# Shaping a minibinder for Helicobacter carbonic anhydrase

The target is carbonic anhydrase from Helicobacter, an enzyme that interconverts carbon dioxide and bicarbonate. The site spans helices, strands and loops, and a 66-residue minibinder meets it with its second and third helices.

Target sequence: MKAFLGALEFQENEYEELKELYESLKTKQKPHTLFISCVDSRVVPNLITGTKPGELYVICNMGNVNPPKTSYKESLSTIASIEYAIAHVGVQNLIICGHSDCGACGSVHLIHDETTKAKTPYIANWIQFLEPVKEELKNHPQFSNHFAKRSWLTERLNARLQLNNLLSYDFIQEKASKNELKIFGWHYIIETGRIYNYNFESHFFEPIGETIKQRKSHENF

Starting binder: MEKEIEELVEEVFEDVKGMSFEDIKDKTWEYVKKFVKKYGEKEIGMSKLDLFYEVFGEVDEKLEKQ

In silico complex, binder last:
Amino acid sequence: MKAFLGALEFQENEYEELKELYESLKTKQKPHTLFISCVDSRVVPNLITGTKPGELYVICNMGNVNPPKTSYKESLSTIASIEYAIAHVGVQNLIICGHSDCGACGSVHLIHDETTKAKTPYIANWIQFLEPVKEELKNHPQFSNHFAKRSWLTERLNARLQLNNLLSYDFIQEKASKNELKIFGWHYIIETGRIYNYNFESHFFEPIGETIKQRKSHENF
Amino acid sequence: MEKEIEELVEEVFEDVKGMSFEDIKDKTWEYVKKFVKKYGEKEIGMSKLDLFYEVFGEVDEKLEKQ
């Protein structure tokens, strides 16, 4: 199996180049960013952020989902991991990163589908987290009548939903209000490499270059 | 405001011909921001984001008819 050979190659030939870094991390981690993304194999957090081991605290699940405060138990593992990153590890940044061609977002039309419930009951239960996105799509018929436009909108509506759900937690709002935690929503385009950043004023995902230009005038990036 | 929005749609359509899907959206957003700065959301009767959905939807339809 390729993974076994890859692990051996890492141990024998690649680890030596990383040894100094990993020795410095032996008994302590100091990531600056909590990165929440999808389990999609095409989304590789350290690759698209240009970060090394130890810089990112990574959480992945299908559709980059986190439930609101009122239903936190429906994905307790996710919420407990977020709390650990913020309260114990002390990350200063949080990024929720959606992506193009998202399988969970592409399944929004299968919410409450009887065949899906019968064949894949765990997936059927999980995609219900996107119910608010399915309802919002009804307000945009010009997008929902074409697969590419529906997918584009669904993915961005989901990322916005997950940001709003995250902000329902007191421990996150408190850190954010004290400027101890900075919160971002990203959208990554697999086929172009482009990253968009959510603008909390306009609710639009803007090219990340625009965010960088705006932040340079304040030197708080 | 309906006529000004129709003019906006036509202006965007002419400018984005030949662009990729992602570039069309980015360019449309630039036009929408400038339009809202000129008239204001109250006079337009919708938010900046809602105007984007309207304009982009119409531009995309025009592009498909080519």

All structures and binding effects here are computed, with nothing measured in the laboratory. Each mutant is compared with its parent, the best design so far, and mutations carry forward only where stated. Residues numbered 100 or above are the target's; the rest named here are the binder's.

## Around F204 and Q142

Binder W29 rests against target S202, F204 and E206, hydrogen-bonding to the last. In which direction does W29Y push binding? Downward, in the prediction. The mutant cannot be placed reliably, so it is only a guess that the smaller ring fits less well.

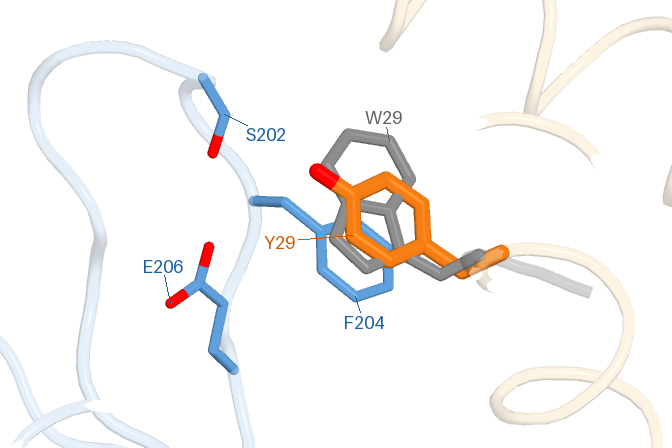
W29Y beside target S202, F204 and E206, with the old side chain gray, the new one orange and target residues blue. Dashes in these pictures mark polar contacts in a single prediction; some don't hold up in repeat predictions, and the text doesn't count them.

G57, in helix 3, grazes target Q142. Which way, if any, does binding move with G57A? Predicted binding holds steady. Alanine settles against Q142, apparently adding too little to matter.

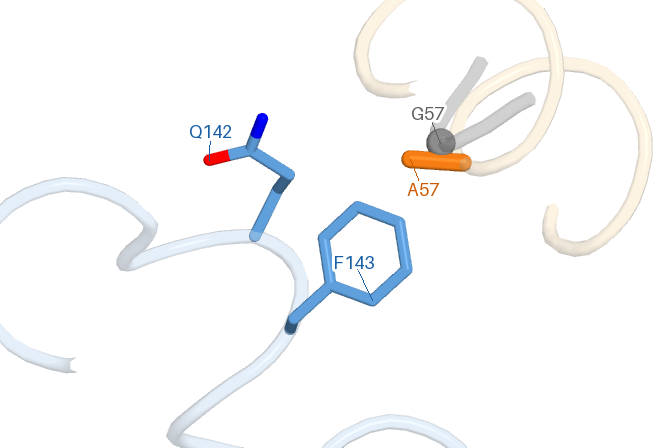
G57A beside target Q142 and F143.

K48 has no lasting contact with the target. Is binding better after K48P? No, it is predicted to be about the same. Proline also stays clear of the target and seems tolerated, although it often disrupts helices.

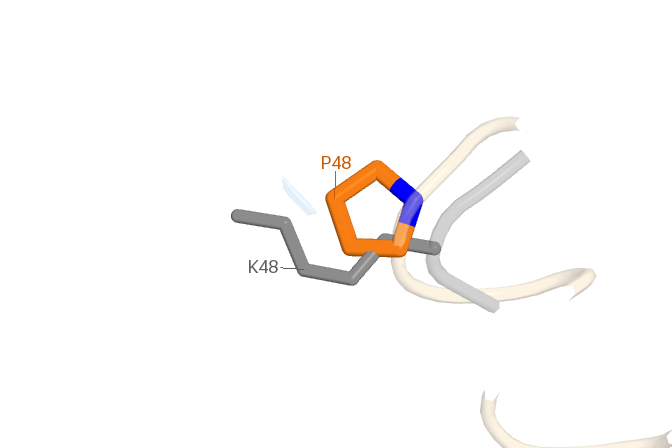
K48P, with no target residue near enough to show.

## Around W152, R156 and K149

K25, in helix 2, lies against target W152, close to the positive R156. Does K25A favour or disfavour binding? It strongly favours predicted binding, and this mutant becomes the parent. Alanine keeps the W152 contact, while hydrogen bonds form from binder E22 to W152 and from the Y53 backbone to Q142. Relief of charge repulsion is the likely reason.

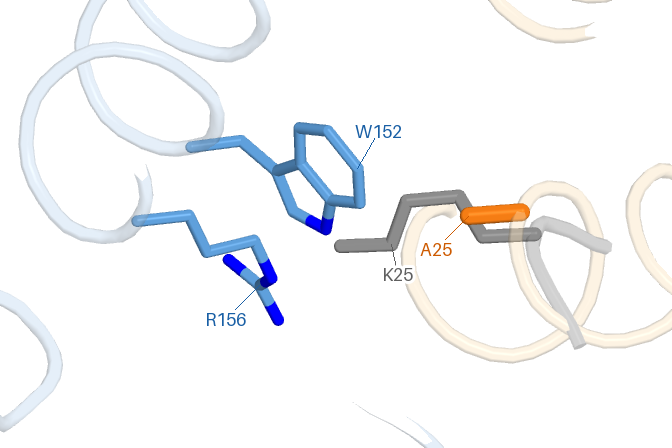
K25A beside target W152 and R156.

Loop residue E43 makes no stable target contact, while D60 packs against K149 and forms a salt bridge with it. How does E43K/D60L affect recognition? Modelled recognition looks essentially the same. K43 stays free and L60 keeps only the packing. Binder F56 gains contact with W152 and Y53 loses its bond to Q142, so gains and losses may cancel.

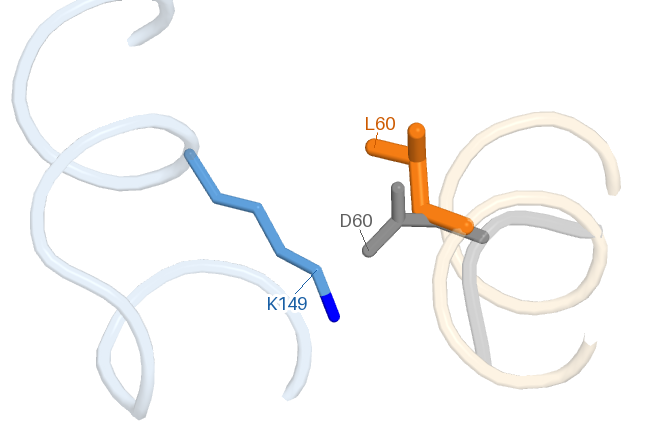
D60L beside target K149.

E22 hydrogen-bonds to target W152 and pairs with R156. Does E22D enhance affinity, reduce it or leave it alone? It is predicted to be neutral. The shorter aspartate preserves both interactions, which probably suffices despite the like charge of nearby E191.

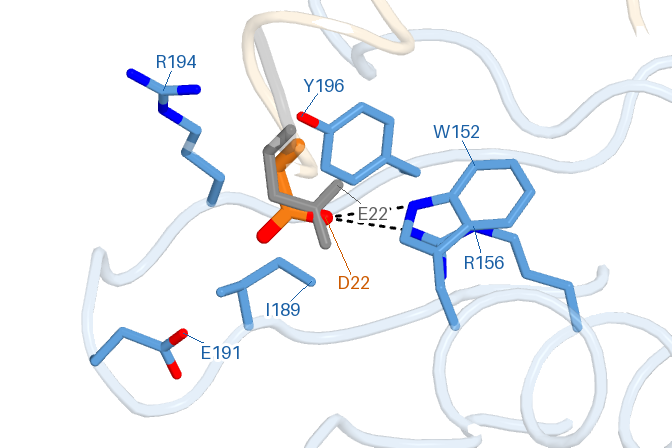
E22D among target W152, R156, I189, E191, R194 and Y196.

## From Q142 and F143 to I189

E54 only brushes target Q142. Where does E54K push binding? Nowhere; the prediction stays put. Lysine touches Q142 just as lightly, suggesting that charge matters little here.

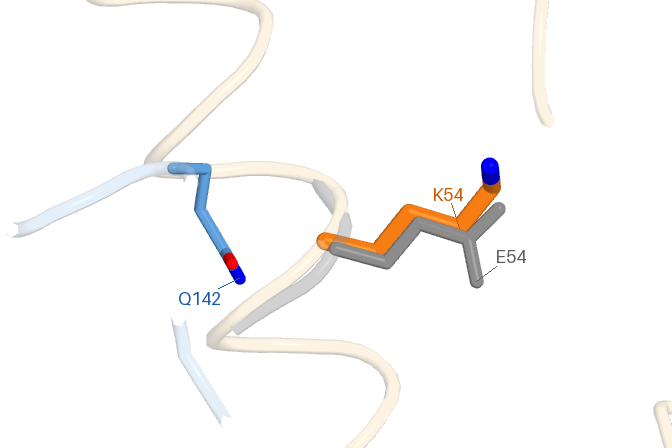
E54K beside target Q142.

Y53 nestles against target H140, F143 and L153, and its backbone bonds to Q142. Which way does binding move with Y53N? Downward: predicted binding deteriorates. Asparagine retains only the F143 contact and is probably too small and polar for this largely hydrophobic patch.

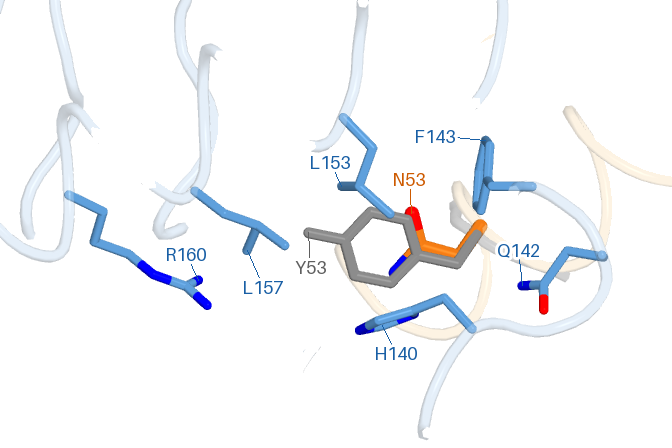
Y53N among target H140, Q142, F143 and L153.

Binder E22 still bonds to W152 and pairs with R156. Is binding better after E22W? No, it is predicted to be worse. Tryptophan lies against W152, I189 and E191 without those polar links, and binder E64 loses a salt bridge to K149. A bulky ring may suit this charged neighbourhood poorly.

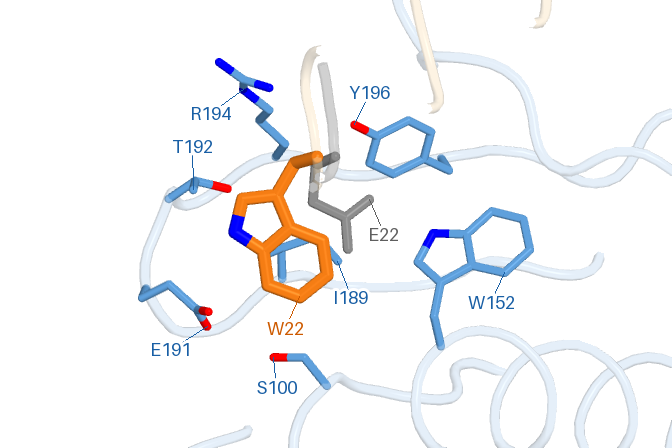
E22W among target W152, I189, E191, R194 and Y196.

## The N145 and H146 loop

E61, in helix 3, has no regular partner on the target. Does E61D favour or disfavour binding? It favours binding in the model and is carried forward. Aspartate hydrogen-bonds to N145 and forms a salt bridge with K149. Binder D60 now engages H146 and the G57 backbone bonds to K149, while the Y53–Q142 and E64–K149 links disappear. The shorter side chain seems to position its charge better.

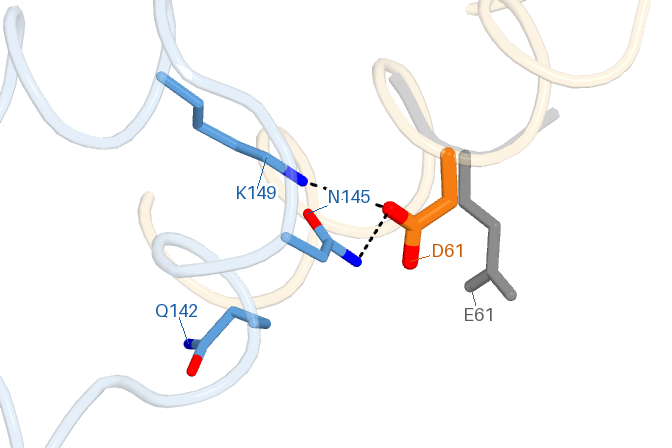
E61D beside target Q142, N145 and K149.

## The aromatic patches and their rims

In this parent, W29 rests on target S202 and F204. What does W29Q do to recognition? Predicted recognition suffers. Glutamine keeps F204 and bonds to the F205 backbone; binder K33 and K48 reach F204, and K33 pairs with E206. These gains may not repay the lost packing on S202 and the lost G57–K149 bond and D60–H146 packing.

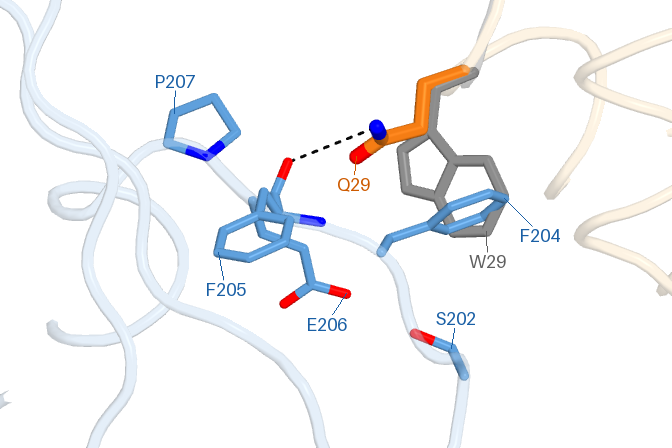
W29Q beside target S202, F204, F205, E206 and P207.

Y53 still covers target H140, F143 and L153. Does Y53W raise affinity, lower it or neither? It lowers predicted affinity. Tryptophan keeps those partners and adds W152, but contacts shift elsewhere: some form, while F21–A148 packing and the G57–K149 and D60–H146 hydrogen bonds go. The larger ring may nudge the binder out of position.

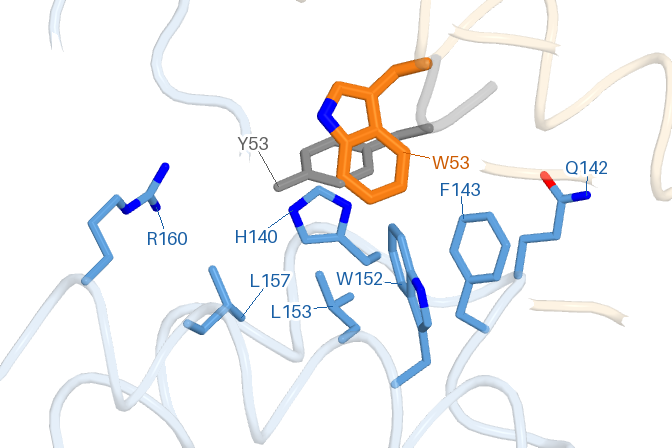
Y53W among target H140, F143, W152 and L153.

E22 now contacts target W152, R156 and I189, and the G57 backbone bonds to K149. In which direction does E22N/G57A push binding? Upward, by prediction, and both mutations join the parent. N22 only skims its neighbours, and A57 packs against Q142 in place of the K149 bond. These contacts do not explain the gain. G57A was neutral earlier, but neither mutation is tested alone on this parent, so neither can take the credit.

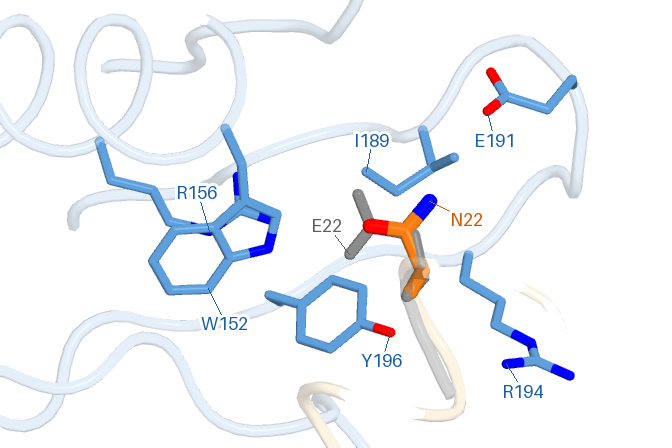
E22N among target W152, R156, I189, E191, R194 and Y196.

W29 lies on target S202 and F204, while K48 has no lasting partner. Does binding shift either way with W29Q/K48P? No real shift is predicted. Both new residues touch F204, and Q29 bonds to the F205 backbone. Binder K33 reaches F204, E206 and E210, perhaps offsetting the missing ring and L49's lost contact with H203.

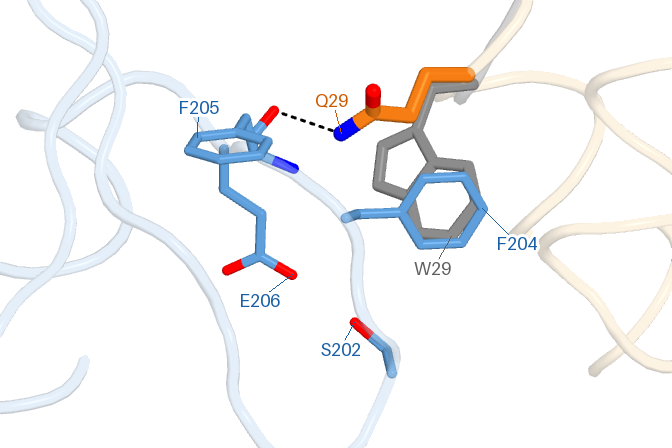
W29Q beside target S202, F204, F205 and E206.

Is binding better when W29Q alone removes that ring from S202 and F204? No, it is computed to be about unchanged. Q29 and K48 touch F204, K33 pairs with E206, and N22 meets I189. The same mutation hurt an earlier parent, so its cost appears to depend on context, though the contacts do not clearly show why.

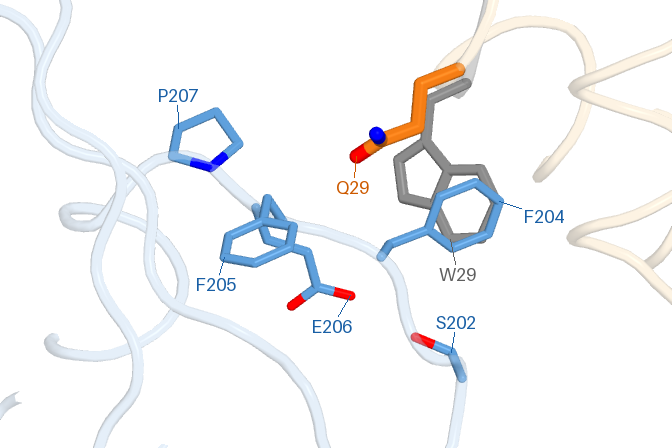
W29Q near target S202, F204, F205, E206 and P207.

## Along Q142, H146 and K149

E54 now makes no persistent target contact. Does E54D favour or disfavour binding? In the model it does neither. Aspartate gains a hydrogen bond to Q142, which may be worth little more than the bonds to water it replaces.

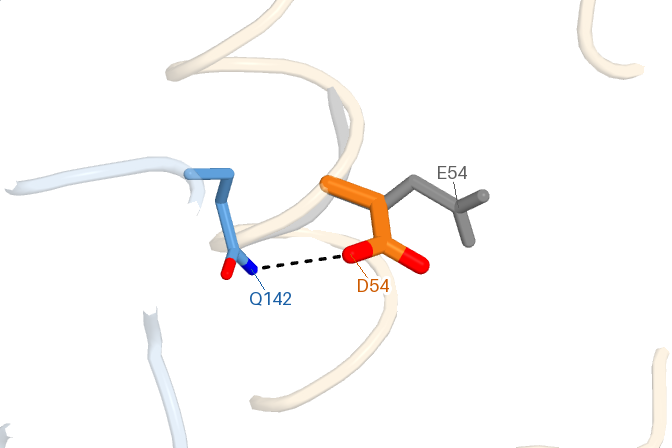
E54D beside target Q142.

D60 packs against target H146 and K149, with a hydrogen bond to the first and a salt bridge to the second. How does D60I affect recognition? Predicted recognition is much the same. Isoleucine keeps only the packing, and the F56–W152 and D61–N145 contacts go. A new hydrogen bond from binder E64 to H146 may compensate.

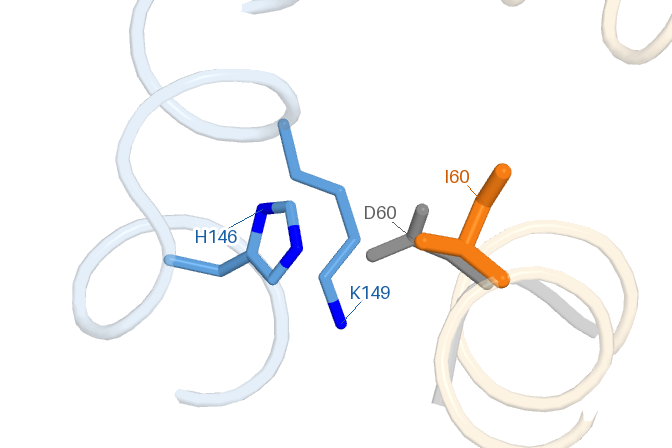
D60I beside target H146 and K149.

With D60 holding the same two partners, is D60L affinity-enhancing, reducing or neutral? It is predicted to reduce affinity. Leucine touches only K149, D61 loses N145, and E64 leaves H146. Isoleucine also gave up the salt bridge, so losing H146 is the likelier cause. That fits the neutral E43K/D60L result, in a parent whose D60 did not yet touch H146.

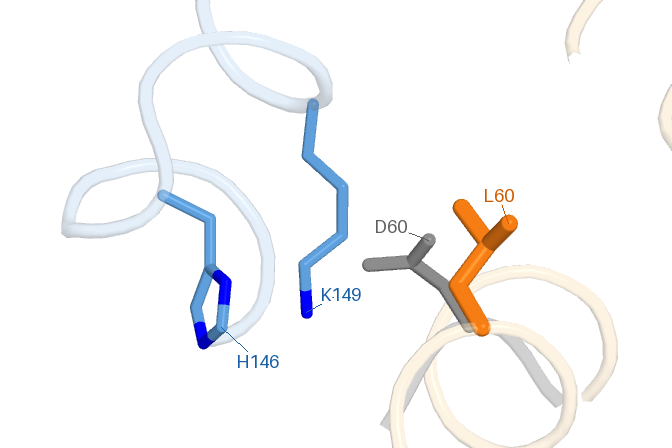
D60L beside target H146 and K149.

## The whole interface

The best design carries E22N/K25A/G57A/E61D. It is predicted to bind far better than the starting design, with a confidently modelled interface.

Final binder: MEKEIEELVEEVFEDVKGMSFNDIADKTWEYVKKFVKKYGEKEIGMSKLDLFYEVFAEVDDKLEKQ

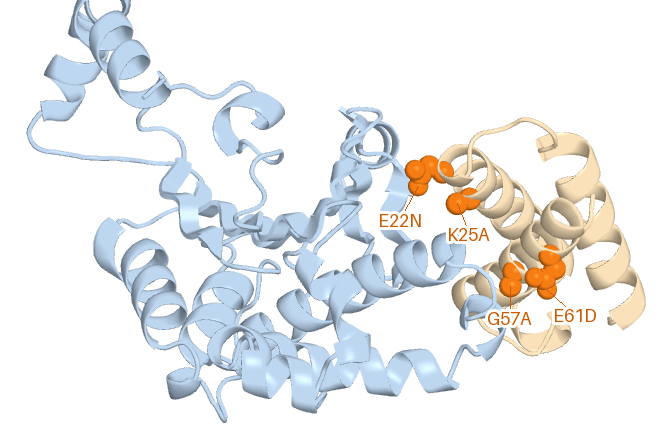
The final complex, with the target pale blue, the binder pale orange and side chains that differ from the start as orange spheres.

The predictions favour a hydrophobic centre with a polar rim. Binder F21, F52 and F56 surround target W152 and L49 meets H203, though none of these is mutated here. Position 53 prefers tyrosine against H140, F143 and L153, and position 25 does far better small and uncharged than as a lysine beside R156. Tryptophan is the safest choice at 29, over F204, with glutamine tolerated only in the final background.

On the rim, D23 and D26 pair with target R194, aspartate at 61 reaches N145 and K149, and position 60 appears to need a side chain that keeps touching H146. Asparagine at 22 is favoured together with alanine at 57. The predictions argue against positive charge near R156, tryptophan at 22, a much smaller or larger residue at 53, and assuming that an added contact means tighter binding.